A nanobody against a Nonomuraea TPR protein

The surface this nanobody covers on its target, a tetratricopeptide repeat (TPR) protein from Nonomuraea, combines a tryptophan-bearing loop, the charged helix that follows it, and residues near both ends of the chain.

Target sequence: MNNLGLALREVRRFEEAIAAHEQATAIHREVGDRHAEGRALNNVGIALQQVWRFEEAIASHQQAATIFEAFGDHYSRDIALANLAEDRRLRDE

Starting nanobody: QVQLVESGGGLVQAGGSLRLSCAASGSLTRHAVMGWYRQAPGKQRELVAAIKEKGKTLYADSVKGRFTLSRDNAKNTVYLQMNSLKPEDTAVYYCNVYDKRSYWGQGTQVTVSS

Structure prediction before any mutation:
Amino acid sequence: MNNLGLALREVRRFEEAIAAHEQATAIHREVGDRHAEGRALNNVGIALQQVWRFEEAIASHQQAATIFEAFGDHYSRDIALANLAEDRRLRDE
Amino acid sequence: QVQLVESGGGLVQAGGSLRLSCAASGSLTRHAVMGWYRQAPGKQRELVAAIKEKGKTLYADSVKGRFTLSRDNAKNTVYLQMNSLKPEDTAVYYCNVYDKRSYWGQGTQVTVSS
């Protein structure tokens, strides 16, 4: 029996993910929750990388790293910086 | 400013083939990514395929093995060869160039009948 009765893929459409994370970023910025903004920006950057929008991904990861640095959250900062480095590597590949 | 001229598209029977082309005018950086998105009625626009200057490609899972994207850097033109077309491929297909920002073609209709 074929389990593909609806041809629904599990892969999230990256353009929808970008829009959702950008909206979350804007909401967190409006309410002043800077650490949550940093997390949303990192997620935006990951989604942008998946569709090869590298300059925007780099900017989002840079902003996330800056926010995490300001909170002393070096663990999250280092993740954002690693994502930024991967953005640059993939762009230049 | 980048301008895009799309061609191709049309009506085709399921299992058939079409070839879309898109020529970009203006200056592109070496980081420019060219490709195609599509939008079916009532649905969100989705990435179909993208290609870098050096020829590396990215495909949506739904089109892998059926669609082939190629790029002629001398002409700043991309070609989307669409084989084994299905009714689910029916959509408006938009050429896209991402070079610091996105530039979009006017869209061309592809209709796949049963």

All structures and outcomes here are computed, and no experiment supports any statement about binding. Numbering runs sequentially along each chain, without an antibody scheme. Mutations always belong to the binder, and each design is built on and compared with the baseline, the best design so far.

At the start, binder Val33, Lys52, Lys56 and Leu58 surround target Trp52, and both lysines form salt bridges with target Glu93. Binder His31 meets target Arg91 and Asp92, while binder Tyr98 lies along target Arg53, Glu55 and Glu56. In the binder's framework, Tyr37 hydrogen-bonds to target Glu15 and Leu47 rests on target Val51.

1. What happens with p.Ala50Pro in CDR2 and p.Ser102Asn in CDR3? The design underperforms in silico. Binder Ala50 only grazes target Trp52, Ser102 has no consistent partner, and the mutant cannot be placed with confidence. Proline removes a backbone hydrogen-bond donor and may distort the strand beside the tryptophan, though the pair leaves the cause open.

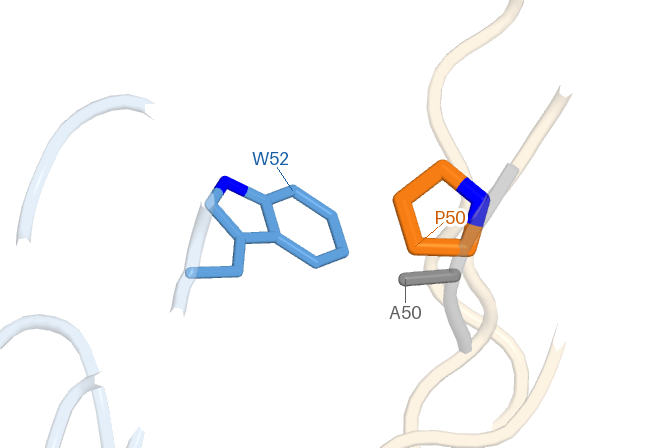
Binder p.Ala50Pro beside target Trp52, with the old side chain in gray, the new one in orange and the target in blue. In every panel, a dashed line is a polar contact in that particular model; the text counts only contacts that most of the models share.

2. How do p.Lys52Arg and p.Leu58Thr, both in CDR2, fare? They are expected to reduce affinity sharply. In the baseline, binder Lys52 lies against target Trp52 and Phe54, hydrogen-bonds to the Leu90 backbone and pairs with Glu93. Binder Leu58 covers target Val51 and Trp52. No reliable pose emerges for the mutant. Arginine's broad tip may not fit where lysine does, and threonine offers less hydrophobic surface.

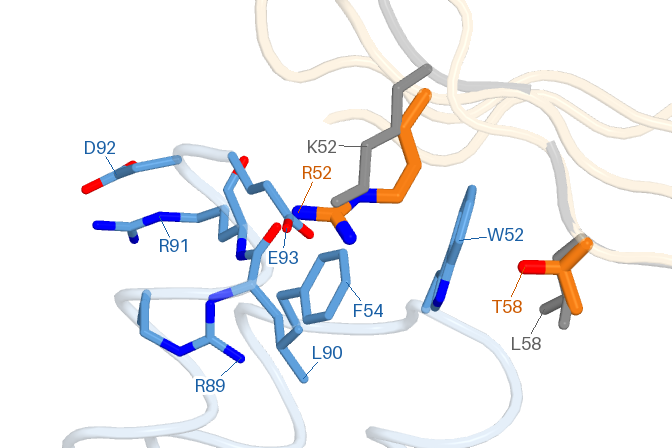
Mutations p.Lys52Arg and p.Leu58Thr overlaid on the baseline pose, near target Trp52, Phe54, Leu90 and Glu93.

3. What comes of p.Val33Ile in CDR1 with p.Tyr98Lys in CDR3? This is a much poorer predicted binder, and its placement is uncertain. Isoleucine adds bulk where binder Val33 already touches target Trp52. Lysine removes the ring that lies along target Arg53, Glu55 and Glu56, and the hydroxyl available for bonding to Glu56. Either could be responsible.

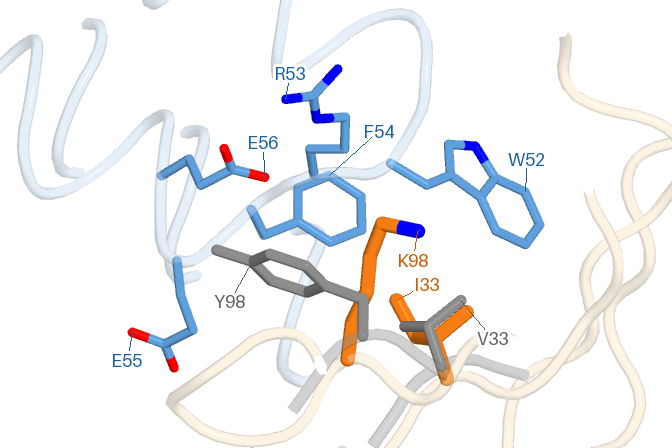
Mutations p.Val33Ile and p.Tyr98Lys with target Trp52, Arg53, Glu55 and Glu56.

4. And p.Lys56Arg in CDR2 with p.Tyr98Lys? The pair outperforms the baseline in silico and is carried forward. Binder Arg56 keeps the salt bridge to target Glu93 but leaves Trp52, and binder Lys98 retains only the packing on target Arg53. The pose shifts: binder His31 trades its hydrogen bond to target Asp92 for one to Arg91 and settles against Glu55. Binder Val33 reaches target Phe54, while binder Leu47 leaves target Val51. The gain may lie in this reseating. Since Lys98 is acceptable here, suspicion in design 3 moves toward Ile33.

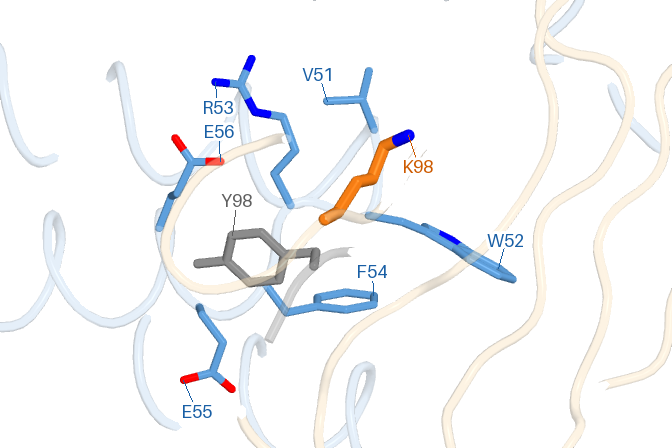
Mutation p.Tyr98Lys beside target Arg53, Glu55 and Glu56.

5. What do p.Val33Phe and p.Ala50Ile do? Predicted affinity falls steeply. Binder Val33 now sits against target Trp52 and Phe54, and binder Ala50 against Trp52. With both enlarged, no dependable pose is found. Hydrophobic side chains suit aromatic neighbors, but these probably need more room than is available.

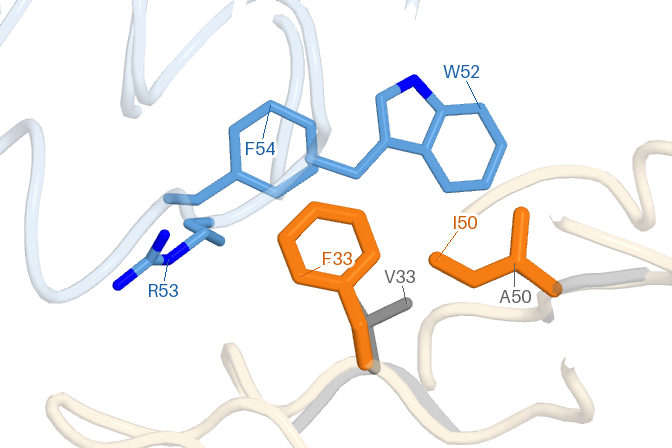
Mutations p.Val33Phe and p.Ala50Ile overlaid on the baseline pose, near target Trp52 and Phe54.

6. How does p.Leu58Ile perform alongside p.Asp99Asn in CDR3? The design underperforms badly in silico and has no trustworthy pose. Binder Leu58 rests on target Trp52, whereas binder Asp99 only skims target Glu55 and Glu56. Removing a negative charge near glutamates seems harmless, so isoleucine, which branches closer to the backbone, is the likelier cause, although it is not tested alone.

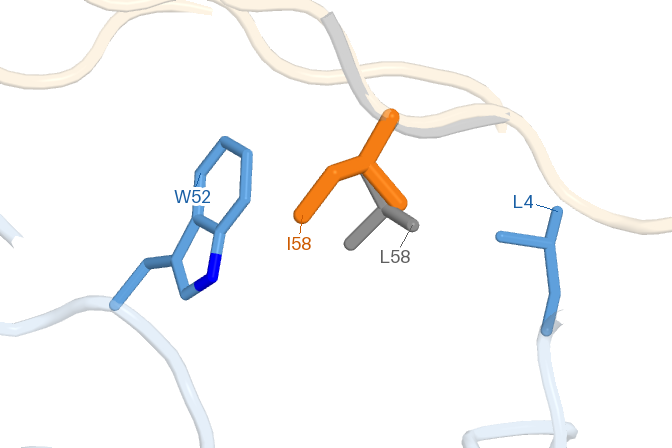
Mutation p.Leu58Ile overlaid on the baseline pose, near target Leu4 and Trp52.

7. What follows from p.Lys52Asp and p.Arg56Asn? A far poorer predicted binder results, with no well-defined pose. Both original binder residues form salt bridges with target Glu93, and neither replacement can. Aspartate probably repels that glutamate, and it lacks lysine's long stem for lying against target Trp52 and Phe54.

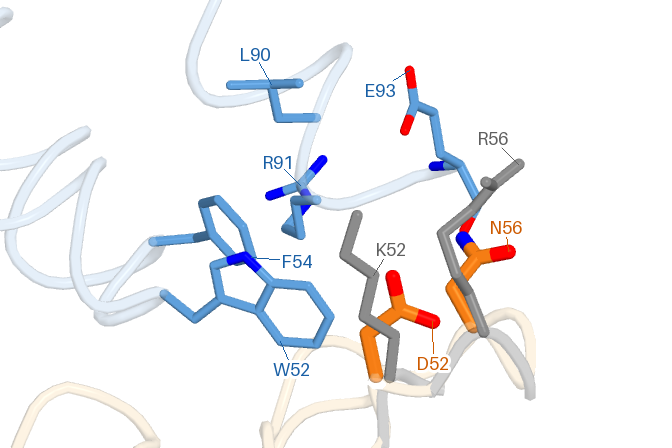
Mutations p.Lys52Asp and p.Arg56Asn overlaid on the baseline pose, near target Trp52, Phe54 and Glu93.

8. What about p.Asp99Arg and p.Arg101Met, both in CDR3? They are expected to reduce affinity. Before and after, binder position 99 merely brushes target Glu55 and Glu56, and position 101 brushes Glu56. The new arginine forms no salt bridge despite the nearby acids. These contacts do not explain the decline.

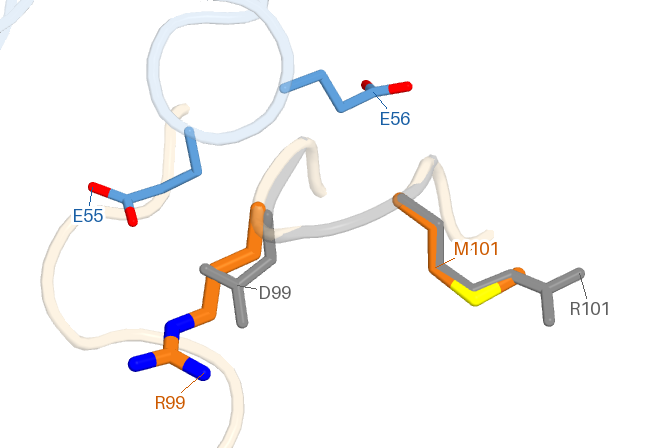
Mutations p.Asp99Arg and p.Arg101Met with target Glu55 and Glu56.

9. How does the baseline respond to p.Arg101Lys and p.Ser102Tyr? The result is a much poorer predicted binder. Binder Tyr102 packs against target Glu56 and hydrogen-bonds to it, where serine hardly reached, while Lys101 has no stable contact. But the pose moves. Binder His31 leaves target Glu55 and bonds to Asp92 again, binder Lys52 loses target Phe54, and binder Lys64 loses target Leu4. The local gain appears to cost more elsewhere.

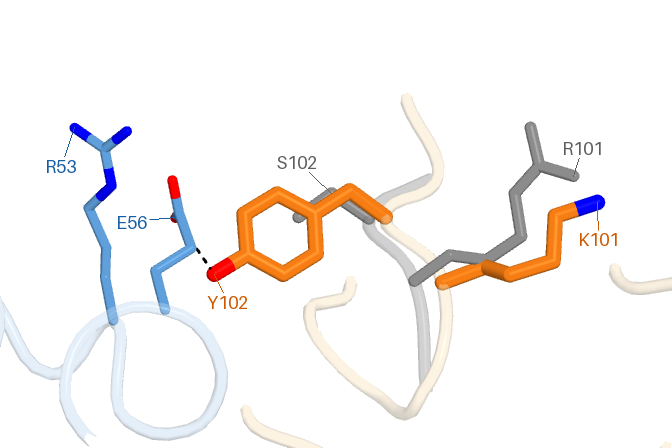
Mutations p.Arg101Lys and p.Ser102Tyr near target Arg53 and Glu56, with the old binder overlaid on the new pose.

10. What does p.Arg101Gly do alone? It is expected to enhance affinity, and it joins the baseline. Arginine and glycine alike make only marginal contact with target Glu56, and binder Lys64 comes away from target Leu4, so the contacts offer no explanation. Glycine may let CDR3 adopt a more comfortable backbone shape.

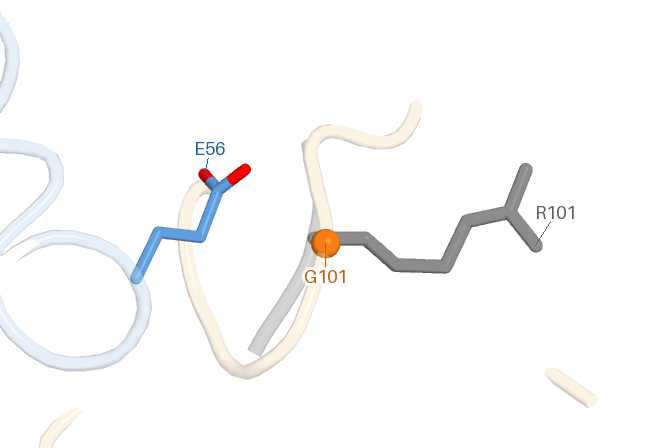
Mutation p.Arg101Gly beside target Glu56.

11. What is the effect of p.Glu53Ser in CDR2 with p.Ser102Asn? This design is a better predicted binder and becomes the baseline. Binder Glu53 has no steady partner, and its serine replacement lightly touches target Arg91. Binder Asn102 turns a glancing contact with target Arg53 into packing, while binder Leu58 loses target Gly5. The added packing may help, as may shedding a negative charge near the target's acidic tail, but neither mutation is isolated. Asparagine's acceptance here points toward the proline as the problem in design 1.

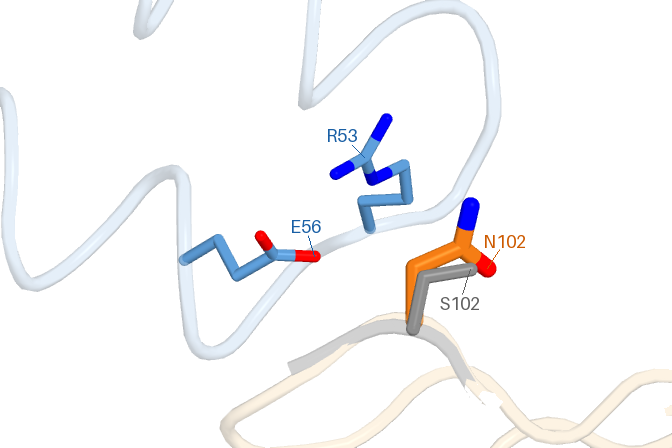
Mutation p.Ser102Asn with target Arg53 and Glu56.

12. How do p.Thr57Asp in CDR2 and p.Gly101Asp fare? They underperform by a wide margin in silico, leaving the pose unresolved. Binder Thr57 scarcely touches target Trp52, and Gly101 scarcely touches target Glu56, so little direct contact is at stake. Two new carboxylates may be repelled by the target's acidic residues, or may disturb the binder's loops.

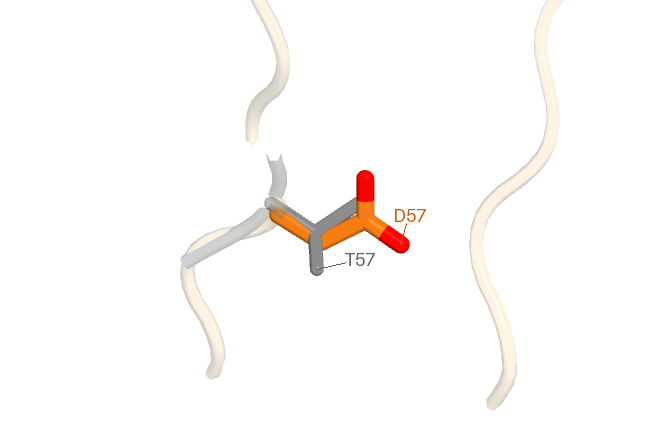
Mutation p.Thr57Asp overlaid on the baseline pose, with no target residue near enough to be drawn.

13. What happens with p.Lys98Arg and p.Gly101Pro? The pair is expected to reduce affinity greatly. Binder Arg98 stays on target Arg53 and adds a hydrogen bond to the Val51 backbone, while Pro101 loses steady contact. In the shifted pose, binder His31 moves from target Glu55 toward Asp92, binder Leu47 regains target Val51, and binder Gln44 loses its packing and hydrogen bond with target Arg12. Either arginine's new bond or proline's rigidity could drive the move.

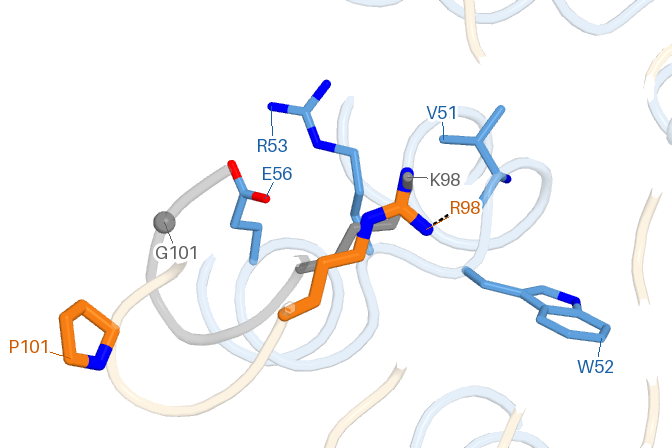
Mutations p.Lys98Arg and p.Gly101Pro with target Val51, Trp52, Arg53 and Glu56.

14. What do p.Arg56Lys and p.Leu58Lys bring? The design is a far poorer predicted binder that cannot be positioned reliably. Lysine at binder position 56 reaches target Glu93 in the starting design, so that reversal looks mild. Binder Leu58, however, nestles among target Leu4, Leu6 and Trp52, where a charged side chain is probably costly.

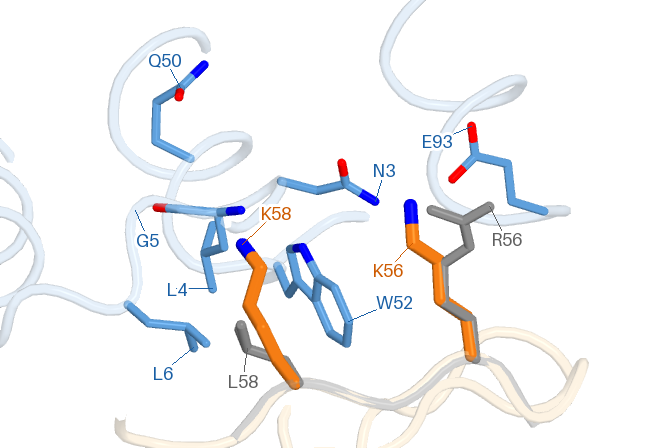
Mutations p.Arg56Lys and p.Leu58Lys overlaid on the baseline pose, near target Leu4, Leu6, Trp52 and Glu93.

15. How about p.Leu58Met with p.Lys98Thr? In silico, this combination underperforms heavily. Binder Met58 keeps target Trp52 but exchanges Leu4 and Leu6 for Val51. Binder Thr98 still meets target Arg53 and adds a hydrogen bond to the Trp52 backbone. The pose shifts, with binder His31 giving up target Glu55 and its Arg91 bond for Asp92, and binder Gln44 losing its bond to target Arg12. New framework packing on target Glu15 and Glu16 apparently does not compensate.

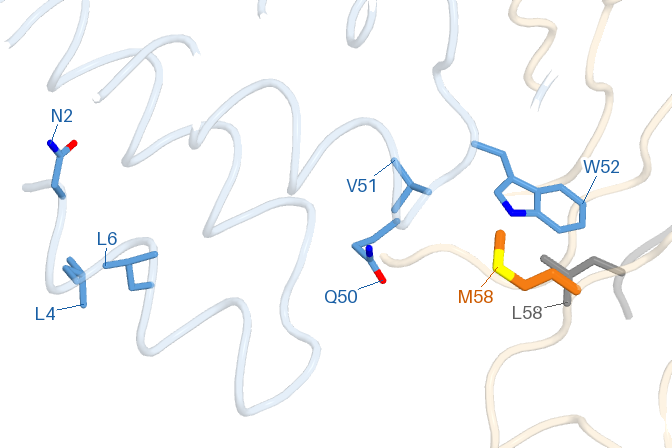
Mutation p.Leu58Met among target Leu4, Leu6, Val51 and Trp52.

16. What comes of p.Ser53Gln and p.Lys98Val? A large drop in affinity is expected. Binder Gln53 loses serine's faint contact with target Arg91, and binder Val98 still packs on target Arg53. Again the pose changes: binder His31 swaps target Glu55 and its Arg91 bond for Asp92, binder Gln44 loses its bond to target Arg12, and binder Leu58 picks up target Val51. The similar shifts whenever Lys98 is replaced suggest that lysine helps hold the baseline arrangement, though each replacement comes with another mutation.

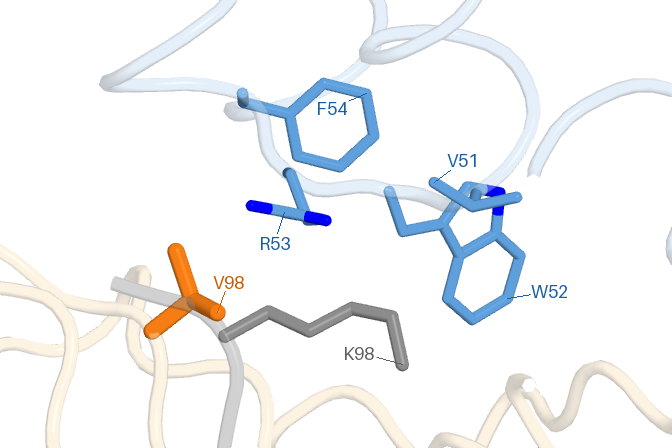
Mutation p.Lys98Val with target Val51, Trp52, Arg53 and Phe54.

17. What does p.Val33Leu do alone? It makes a much poorer predicted binder, with no credible pose. Binder Val33 fits against target Trp52 and Phe54, and leucine adds just one carbon while moving the branch outward. This single change, together with the isoleucine and phenylalanine designs, suggests a tightly shaped site.

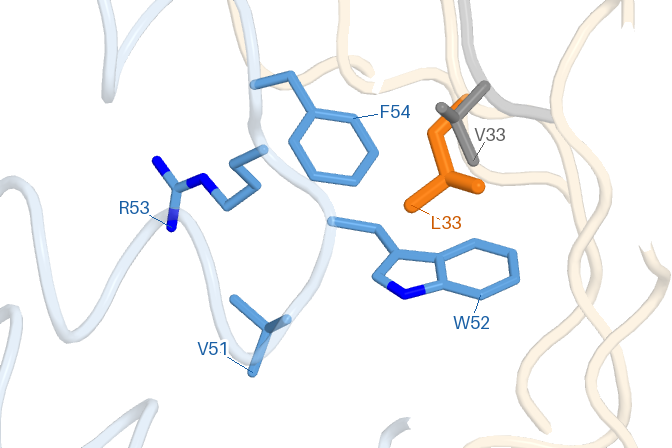
Mutation p.Val33Leu overlaid on the baseline pose, near target Trp52 and Phe54.

The best design overall is design 11, which carries p.Glu53Ser, p.Lys56Arg, p.Tyr98Lys, p.Arg101Gly and p.Ser102Asn. It far outperforms the starting nanobody in silico, and its interface is modelled with confidence.

Final nanobody: QVQLVESGGGLVQAGGSLRLSCAASGSLTRHAVMGWYRQAPGKQRELVAAIKSKGRTLYADSVKGRFTLSRDNAKNTVYLQMNSLKPEDTAVYYCNVKDKGNYWGQGTQVTVSS

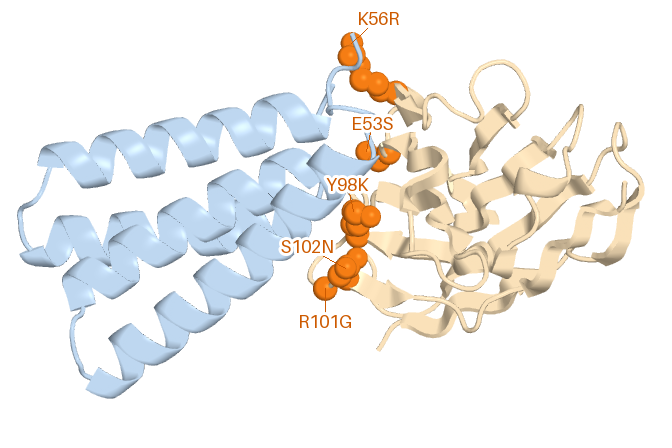
The whole final complex, with the target in pale blue, the binder in pale orange and the side chains that differ from the start as orange spheres.

The predictions favor a close, modestly sized hydrophobic fit around target Trp52. Binder Val33 and Ala50 supply the small side chains, and binder Leu58 links the tryptophan to target Leu4 and Leu6. They also favor positive charge facing the target's C-terminus: binder Lys52 and Arg56 pair with target Glu93, and binder Lys54 packs on it while bonding to the Asp92 backbone. Binder Lys52 also covers target Trp52 and Phe54 and bonds to the Leu90 backbone.

Around this core, the preferred pose has binder His31 on target Glu55 and Arg91, and binder Lys98 and Asn102 on target Arg53. In the binder's framework, Tyr37 bonds to target Glu15, Gln44 bonds to target Arg12, and Glu46 rests on target Leu8. Glycine is favored at binder position 101 and, less certainly, serine at 53.

The predictions argue against enlarging binder Val33. With less certainty, because the mutations come in pairs, they also disfavor replacing binder Ala50, Lys52, Leu58 or Lys98, and adding acidic residues to CDR2 or CDR3. An extra hydrogen bond appears to be a poor trade on this target when it comes with a shift that takes binder His31 off target Glu55.